# A helical minibinder against a Rhizobium DsbE protein

A tryptophan immediately ahead of a closely spaced cysteine pair marked the binding site on the target, a DsbE family thiol:disulfide interchange protein from Rhizobium. All structures and binding effects described here were predicted by computer, and none was measured at the bench.

Target sequence: MAGRRHPAVDLAPLAGLQAPSLNDQRLDGHIAVVNIFASWCVPCRLEHPALMELAKDPRIKLVGINYKDAPEKAAAFLQENGNPLAAIGIDTTGRSSIDWGVYGVPETFVIDRTGRIVLRHVGPIDEKSLTMDILPVLEENIAAE

Starting binder, 63 residues: QSFREILRQPLSVEELKELYDRVLERFAEIDEKSAESFRYLRRITNSEERLRKYIALMISEME

The binder's third helix ran from target Trp40, Val42 and Pro43 to the loop around Tyr103 and the strand carrying Val122. Its fourth helix met target Val42, Leu46 and Pro124, with salt bridges to Arg45, Asp126 and Lys128. Each mutant was made by swapping binder residues in the current lead, initially the starting design, and swaps were carried forward only where stated.

## Helix 3 and the surface around target Trp40

The first swap, lysine 33 to tryptophan, replaced a helix 3 residue that rested against target Trp40. The mutant ranked lower. Trp33 kept that contact, and binder Arg50 and Tyr54 gained others, but binder Tyr40 lost packing against target Gly104 and Glu107, and the salt bridge to target Lys128 broke. The bulky ring may have shifted the binder.

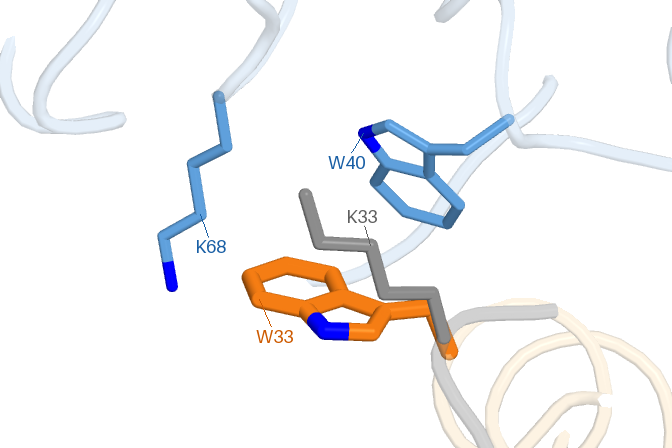
Lysine 33 to tryptophan near target Trp40 and Lys68, with the old side chain gray, the new one orange and target residues blue. Each close-up shows one of several predicted models, with close polar atoms joined by dashes; only those that persist from model to model count as bonds in the text.

Aspartate 31 to proline was paired with serine 37 to glutamate. Asp31, in a loop, grazed target Trp40 and Val42, while Ser37 lay against target Pro43 and hydrogen-bonded to the Val105 backbone. The pair was far inferior by the score, and no reliable binding pose emerged. Glutamate was plausibly too large for the serine's niche, although proline could also have distorted the loop.

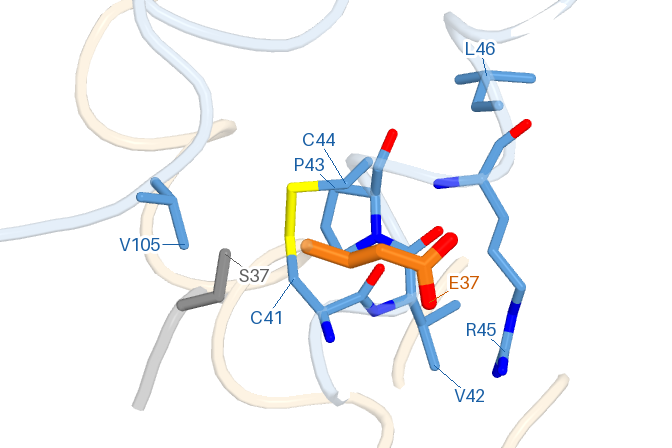
Serine 37 to glutamate, overlaid on the earlier pose, near target Cys41, Pro43 and Val105.

Lysine 33 to glutamate, at the contact with target Trp40, came with threonine 45 to valine, at a loop position lacking a stable target partner. The modelled interaction got stronger, and this mutant became the current lead. Glu33 still lay against Trp40, Val45 remained unengaged, and binder Arg50 gained a hydrogen bond to the target Val122 backbone. That bond may have helped, but neither swap could be credited alone.

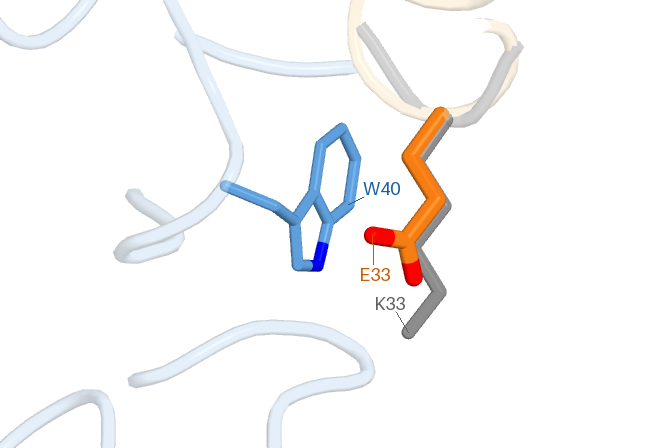
Lysine 33 to glutamate beside target Trp40.

## The two-helix contact face

Tyrosine 40 to tryptophan and tyrosine 54 to aspartate altered both helices. Tyr40 had contacted target Tyr103, Gly104 and Val122 and hydrogen-bonded to Glu107, and Tyr54 had covered target Pro124. This mutant ranked far lower and could not be placed with confidence. An oversized ring at position 40, a charge facing the nonpolar proline, or both could have been responsible.

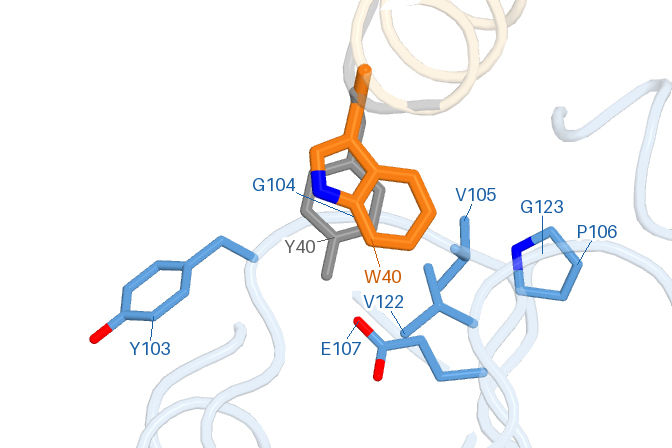
Tyrosine 40 to tryptophan among target Tyr103, Gly104, Glu107 and Val122.

Another mutant combined isoleucine 44 to glycine, arginine 50 to glutamine and glutamate 61 to isoleucine. Ile44 had touched target Val122, Arg50 had bonded to its backbone, and Glu61 had met target Val42 and paired with Arg45. The combination was expected to reduce affinity. Gly44 and Gln50 made no lasting contacts, Ile61 kept only Val42, and binder Glu49 lost its packing against target Lys128. The cost probably reflected several of these losses.

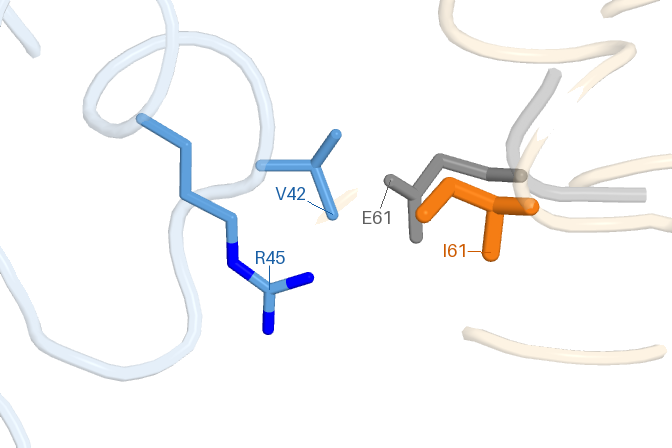
Glutamate 61 to isoleucine near target Val42 and Arg45.

Glutamate 33 to glycine, serine 34 to tyrosine and glutamate 61 to lysine were made together. On the target, Glu33 had touched Trp40, Ser34 had hydrogen-bonded to the Val42 backbone, and Glu61 had paired with Arg45. The set was predicted to be very harmful, leaving no dependable pose. Crowding at position 34, a helix loosened by glycine, and repulsion from Arg45 were all possible causes.

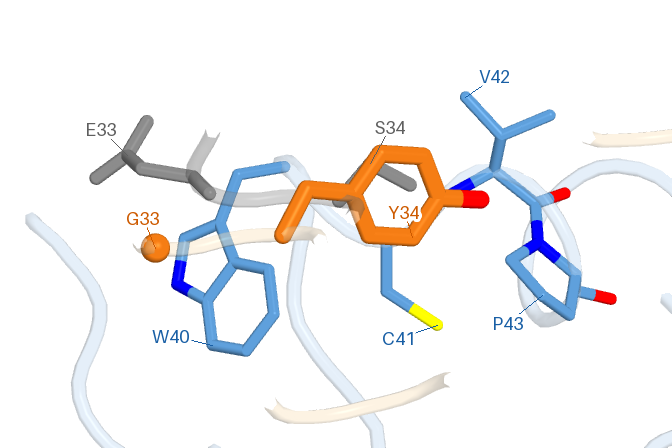
Serine 34 to tyrosine and glutamate 33 to glycine near target Trp40, Cys41, Val42 and Pro43.

Isoleucine 44 to tyrosine changed only the helix 3 residue lying on target Val122. The mutant was superior by the score and became the current lead. Tyr44 kept the contact, although binder Arg50 lost its bond to the Val122 backbone. A flat ring may have covered the valine better, but the contacts alone did not explain the gain.

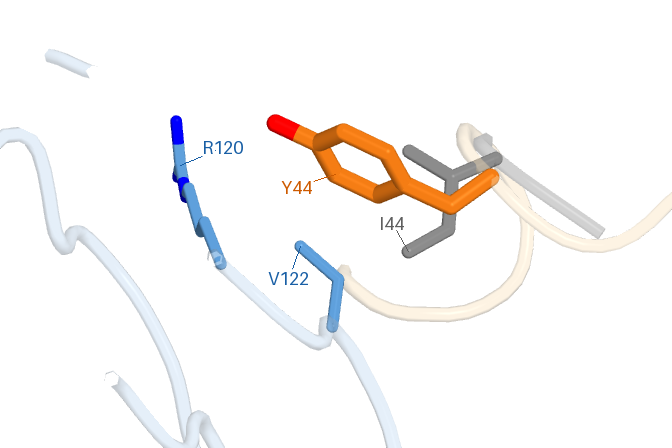
Isoleucine 44 to tyrosine near target Arg120 and Val122.

## The charged rim and outlying positions

Aspartate 31 to serine altered the loop residue that brushed target Trp40 and Val42. The modelled interaction got weaker. Ser31 had no persistent partner, while binder Ser34 gained a hydrogen bond to the Trp40 backbone. Aspartate may have steadied the start of helix 3, a role the interface contacts would not reveal.

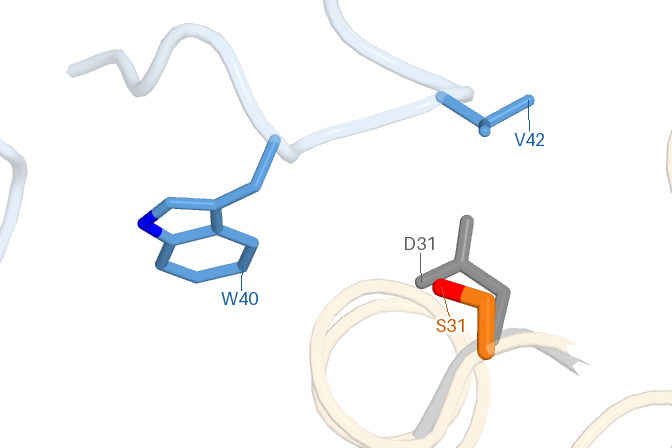
Aspartate 31 to serine near target Trp40 and Val42.

Glutamate 33 to lysine restored the original residue against target Trp40. The ranking was essentially unchanged. Lysine made the same contact, suggesting that charge mattered little here and casting doubt on glutamate as the source of the earlier gain.

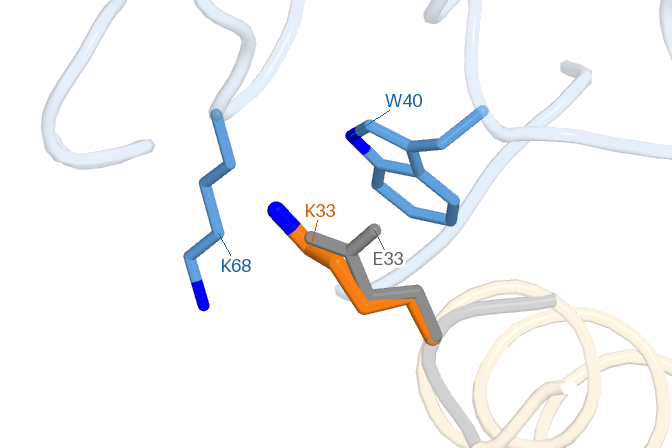
Glutamate 33 to lysine near target Trp40 and Lys68.

Serine 37 to proline accompanied lysine 53 to leucine. Ser37 had engaged target Pro43 and the Val105 backbone, and Lys53, in helix 4, had lain on target Leu46 and paired with Asp126. The mutant ranked far lower, with no trustworthy pose. Proline lacks the hydroxyl and disrupts helices, making it a likely cause, though the leucine was not tested separately.

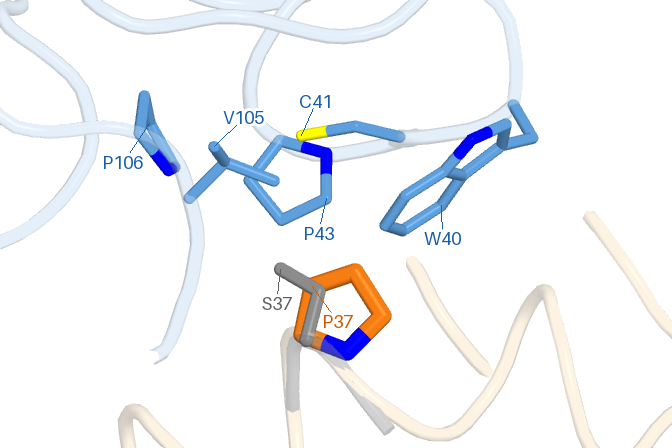
Serine 37 to proline near target Pro43, Val105 and Pro106.

Glutamate 49 to aspartate shortened the helix 4 residue that leaned on target Lys128 and formed a salt bridge with it. The swap was predicted to be harmless but brought no gain. Asp49 sat near the like charge of target Asp126 yet preserved the bridge, which apparently sufficed.

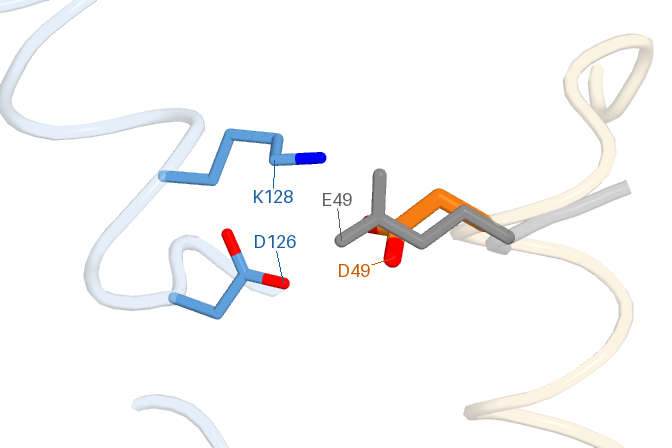
Glutamate 49 to aspartate near target Asp126 and Lys128.

At the binder's amino terminus, glutamine 1 to methionine replaced a residue with no regular target contact. This mutant ranked about level with the current lead, presumably because methionine also stayed clear of the interface.

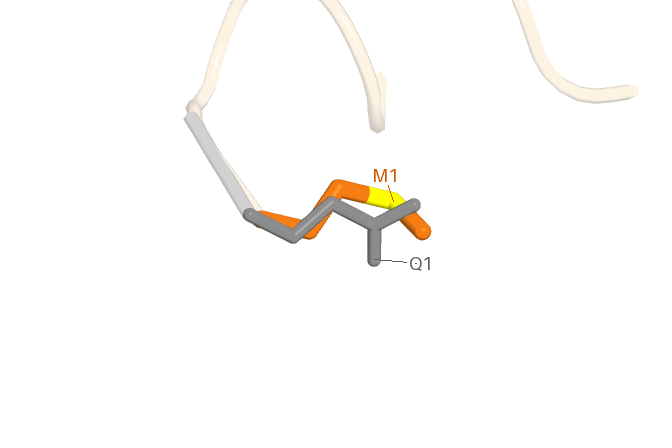
Glutamine 1 to methionine, with no target residue near enough to show.

Tyrosine 44 to phenylalanine, glutamate 49 to aspartate and lysine 53 to methionine were then combined. Their target partners had been Val122 for Tyr44, Lys128 for Glu49, and Leu46 and Asp126 for Lys53. The combination was expected to enhance affinity, and all three swaps entered the current lead. Phe44 and Asp49 kept their partners, and Met53 lay against Leu46 and Asp126. Binder Arg50 took over the salt bridge to Asp126, and binder Leu57 reached target Pro43. Since Asp49 alone had been neutral, the more hydrophobic residue at 44, 53 or both probably contributed.

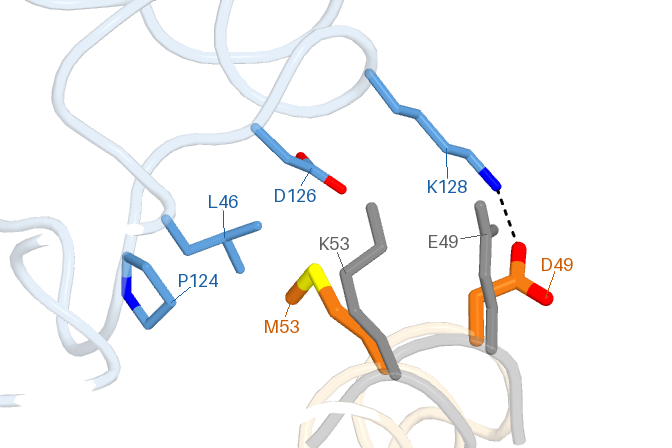
Lysine 53 to methionine and glutamate 49 to aspartate near target Leu46, Pro124, Asp126 and Lys128.

## Around target Val42 and the Tyr103 loop

Glutamate 33 to alanine, serine 34 to isoleucine and tyrosine 40 to arginine all fell in helix 3. Glu33 had touched target Trp40, Ser34 had bonded to target Val42, and Tyr40 had hydrogen-bonded to target Glu107 and the Tyr103 backbone. The modelled interaction became much weaker, and the pose was uncertain. A branched residue at 34 and loss of the ring at 40 were both plausible causes.

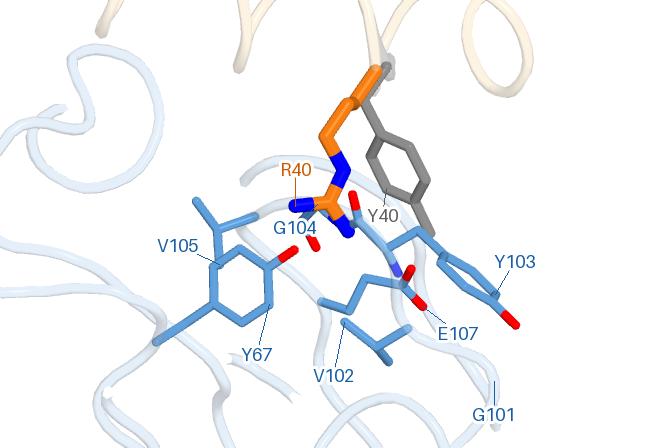
Tyrosine 40 to arginine, overlaid on the earlier pose, near target Tyr103, Gly104 and Glu107.

Phenylalanine 27 to tyrosine was joined by glutamate 61 to tyrosine. Phe27, in helix 2, had skimmed target Val42, while Glu61 had contacted both Val42 and Arg45. The mutant was neither superior nor inferior by the score. Both tyrosines kept the Val42 contacts, but the Arg45 salt bridge disappeared and binder Leu57 left target Pro43. The bridge thus seemed dispensable, unless the tyrosines compensated for it.

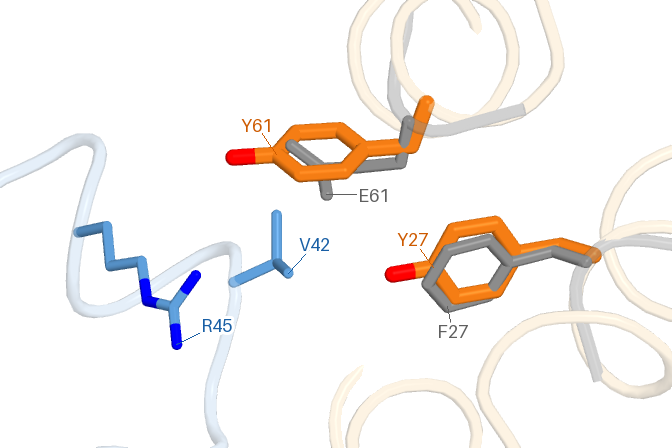
Glutamate 61 to tyrosine and phenylalanine 27 to tyrosine near target Val42 and Arg45.

Tyrosine 40 to phenylalanine removed just the hydroxyl from the residue bonded to target Tyr103 and Glu107. The swap was predicted to be harmful. Phe40 touched target Tyr103, Gly104, Val105, Glu107 and Val122 but made no hydrogen bonds, and binder Leu41 lost target Gly123. Broader packing apparently could not replace the polar contacts.

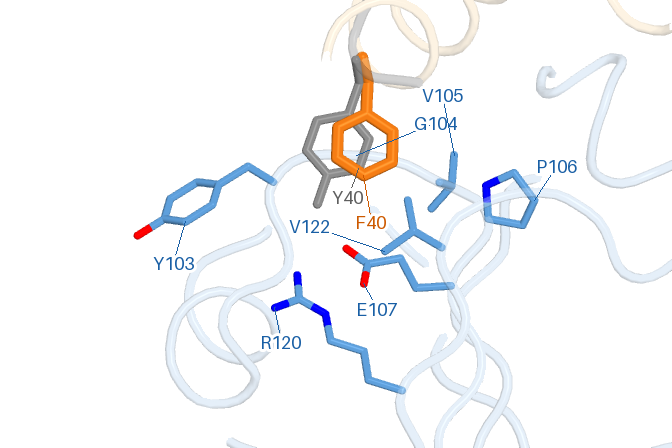
Tyrosine 40 to phenylalanine among target Tyr103, Gly104, Val105, Glu107 and Val122.

Serine 34 to methionine, at the bond to the target Val42 backbone, came with methionine 53 to isoleucine, at the contact with target Leu46 and Asp126. The pair ranked far lower. Met34 touched Val42 without the bond, and Ile53 scarcely reached Leu46. Hydrogen bonds from binder Ser37 and Tyr40 to the target backbone also vanished, suggesting that helix 3 had been displaced.

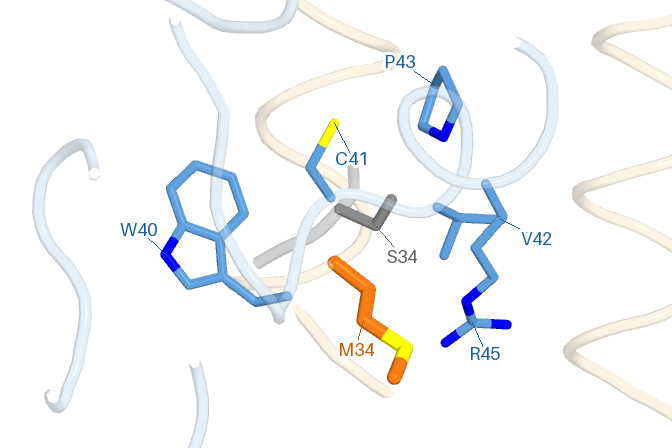
Serine 34 to methionine near target Trp40, Cys41, Val42 and Pro43.

Serine 34 to asparagine, serine 37 to threonine and phenylalanine 44 to arginine were tested together. On the target, Ser34 had engaged Val42, Ser37 had met Pro43 and Val105, and Phe44 had covered Val122. This mutant was expected to reduce affinity. Asn34 bonded to the backbones of target Trp40 and Val42, and Arg44 still touched Val122, but Thr37 lacked the Val105 bond and binder Leu41 lost target Gly123. Those losses, or the charge beside the valine, may have outweighed the added bond.

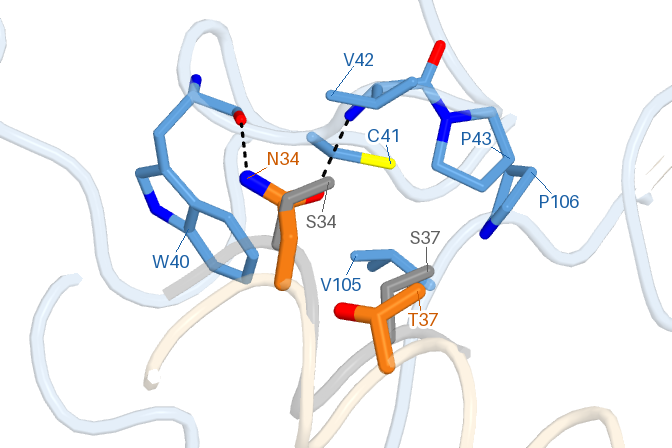
Serine 34 to asparagine and serine 37 to threonine near target Trp40, Val42, Pro43 and Val105.

Phenylalanine 38 to leucine replaced a helix 3 ring that spanned target Val42 and Pro43. The mutant was inferior by the score. Leu38 reached only Pro43, binder Ser37 lost that proline, and binder Tyr40 lost its bond to target Tyr103. New hydrogen bonds to target Trp40 and Arg120 did not make up the difference, so the ring probably helped seat the helix.

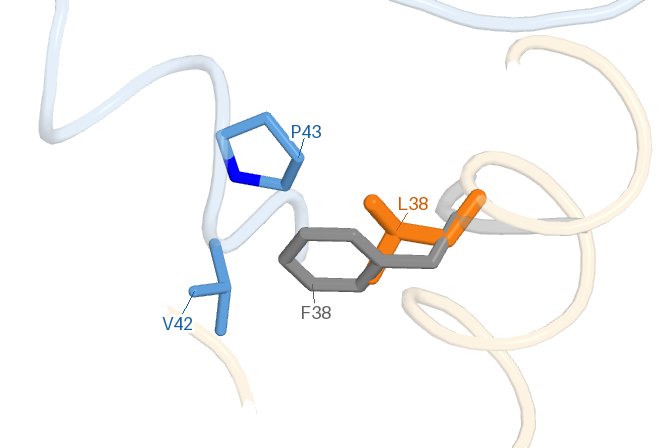
Phenylalanine 38 to leucine beside target Val42 and Pro43.

## The whole interface

The best design ranked far higher than the start and had a confidently predicted interface. It carried lysine 33 to glutamate, isoleucine 44 to phenylalanine, threonine 45 to valine, glutamate 49 to aspartate and lysine 53 to methionine.

Final binder: QSFREILRQPLSVEELKELYDRVLERFAEIDEESAESFRYLRRFVNSEDRLRMYIALMISEME

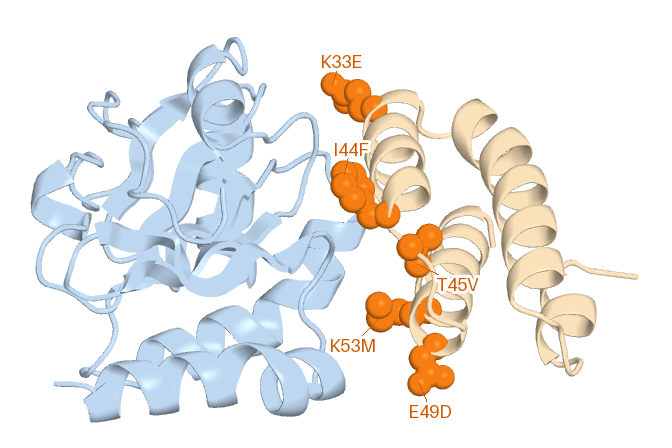
The final complex, with the target pale blue, the binder pale orange and side chains that differ from the start as orange spheres.

The predictions favored a helix 3 that combined hydrogen bonds to the target backbone with aromatic cover for nonpolar side chains. This meant small serines at binder positions 34 and 37, a tyrosine at 40 bonding to target Tyr103 and Glu107, phenylalanine at 38 over target Val42 and Pro43, and an aromatic ring at 44 on target Val122. In helix 4, the favored arrangement placed binder Met53, Tyr54 and Leu57 over target Leu46, Pro124 and Val42, with an acid at 49 facing target Lys128 and binder Arg50 facing target Asp126.

Binder position 33 accepted either charge, and the salt bridge from 61 appeared optional. The predictions argued against tryptophan at 33, replacing Asp31, and removing the ring at 38 or the hydroxyl at 40. Every mutant that replaced Ser34 or Ser37 also ranked lower, although always alongside other swaps, so the predictions favored keeping larger side chains and proline away from those two positions.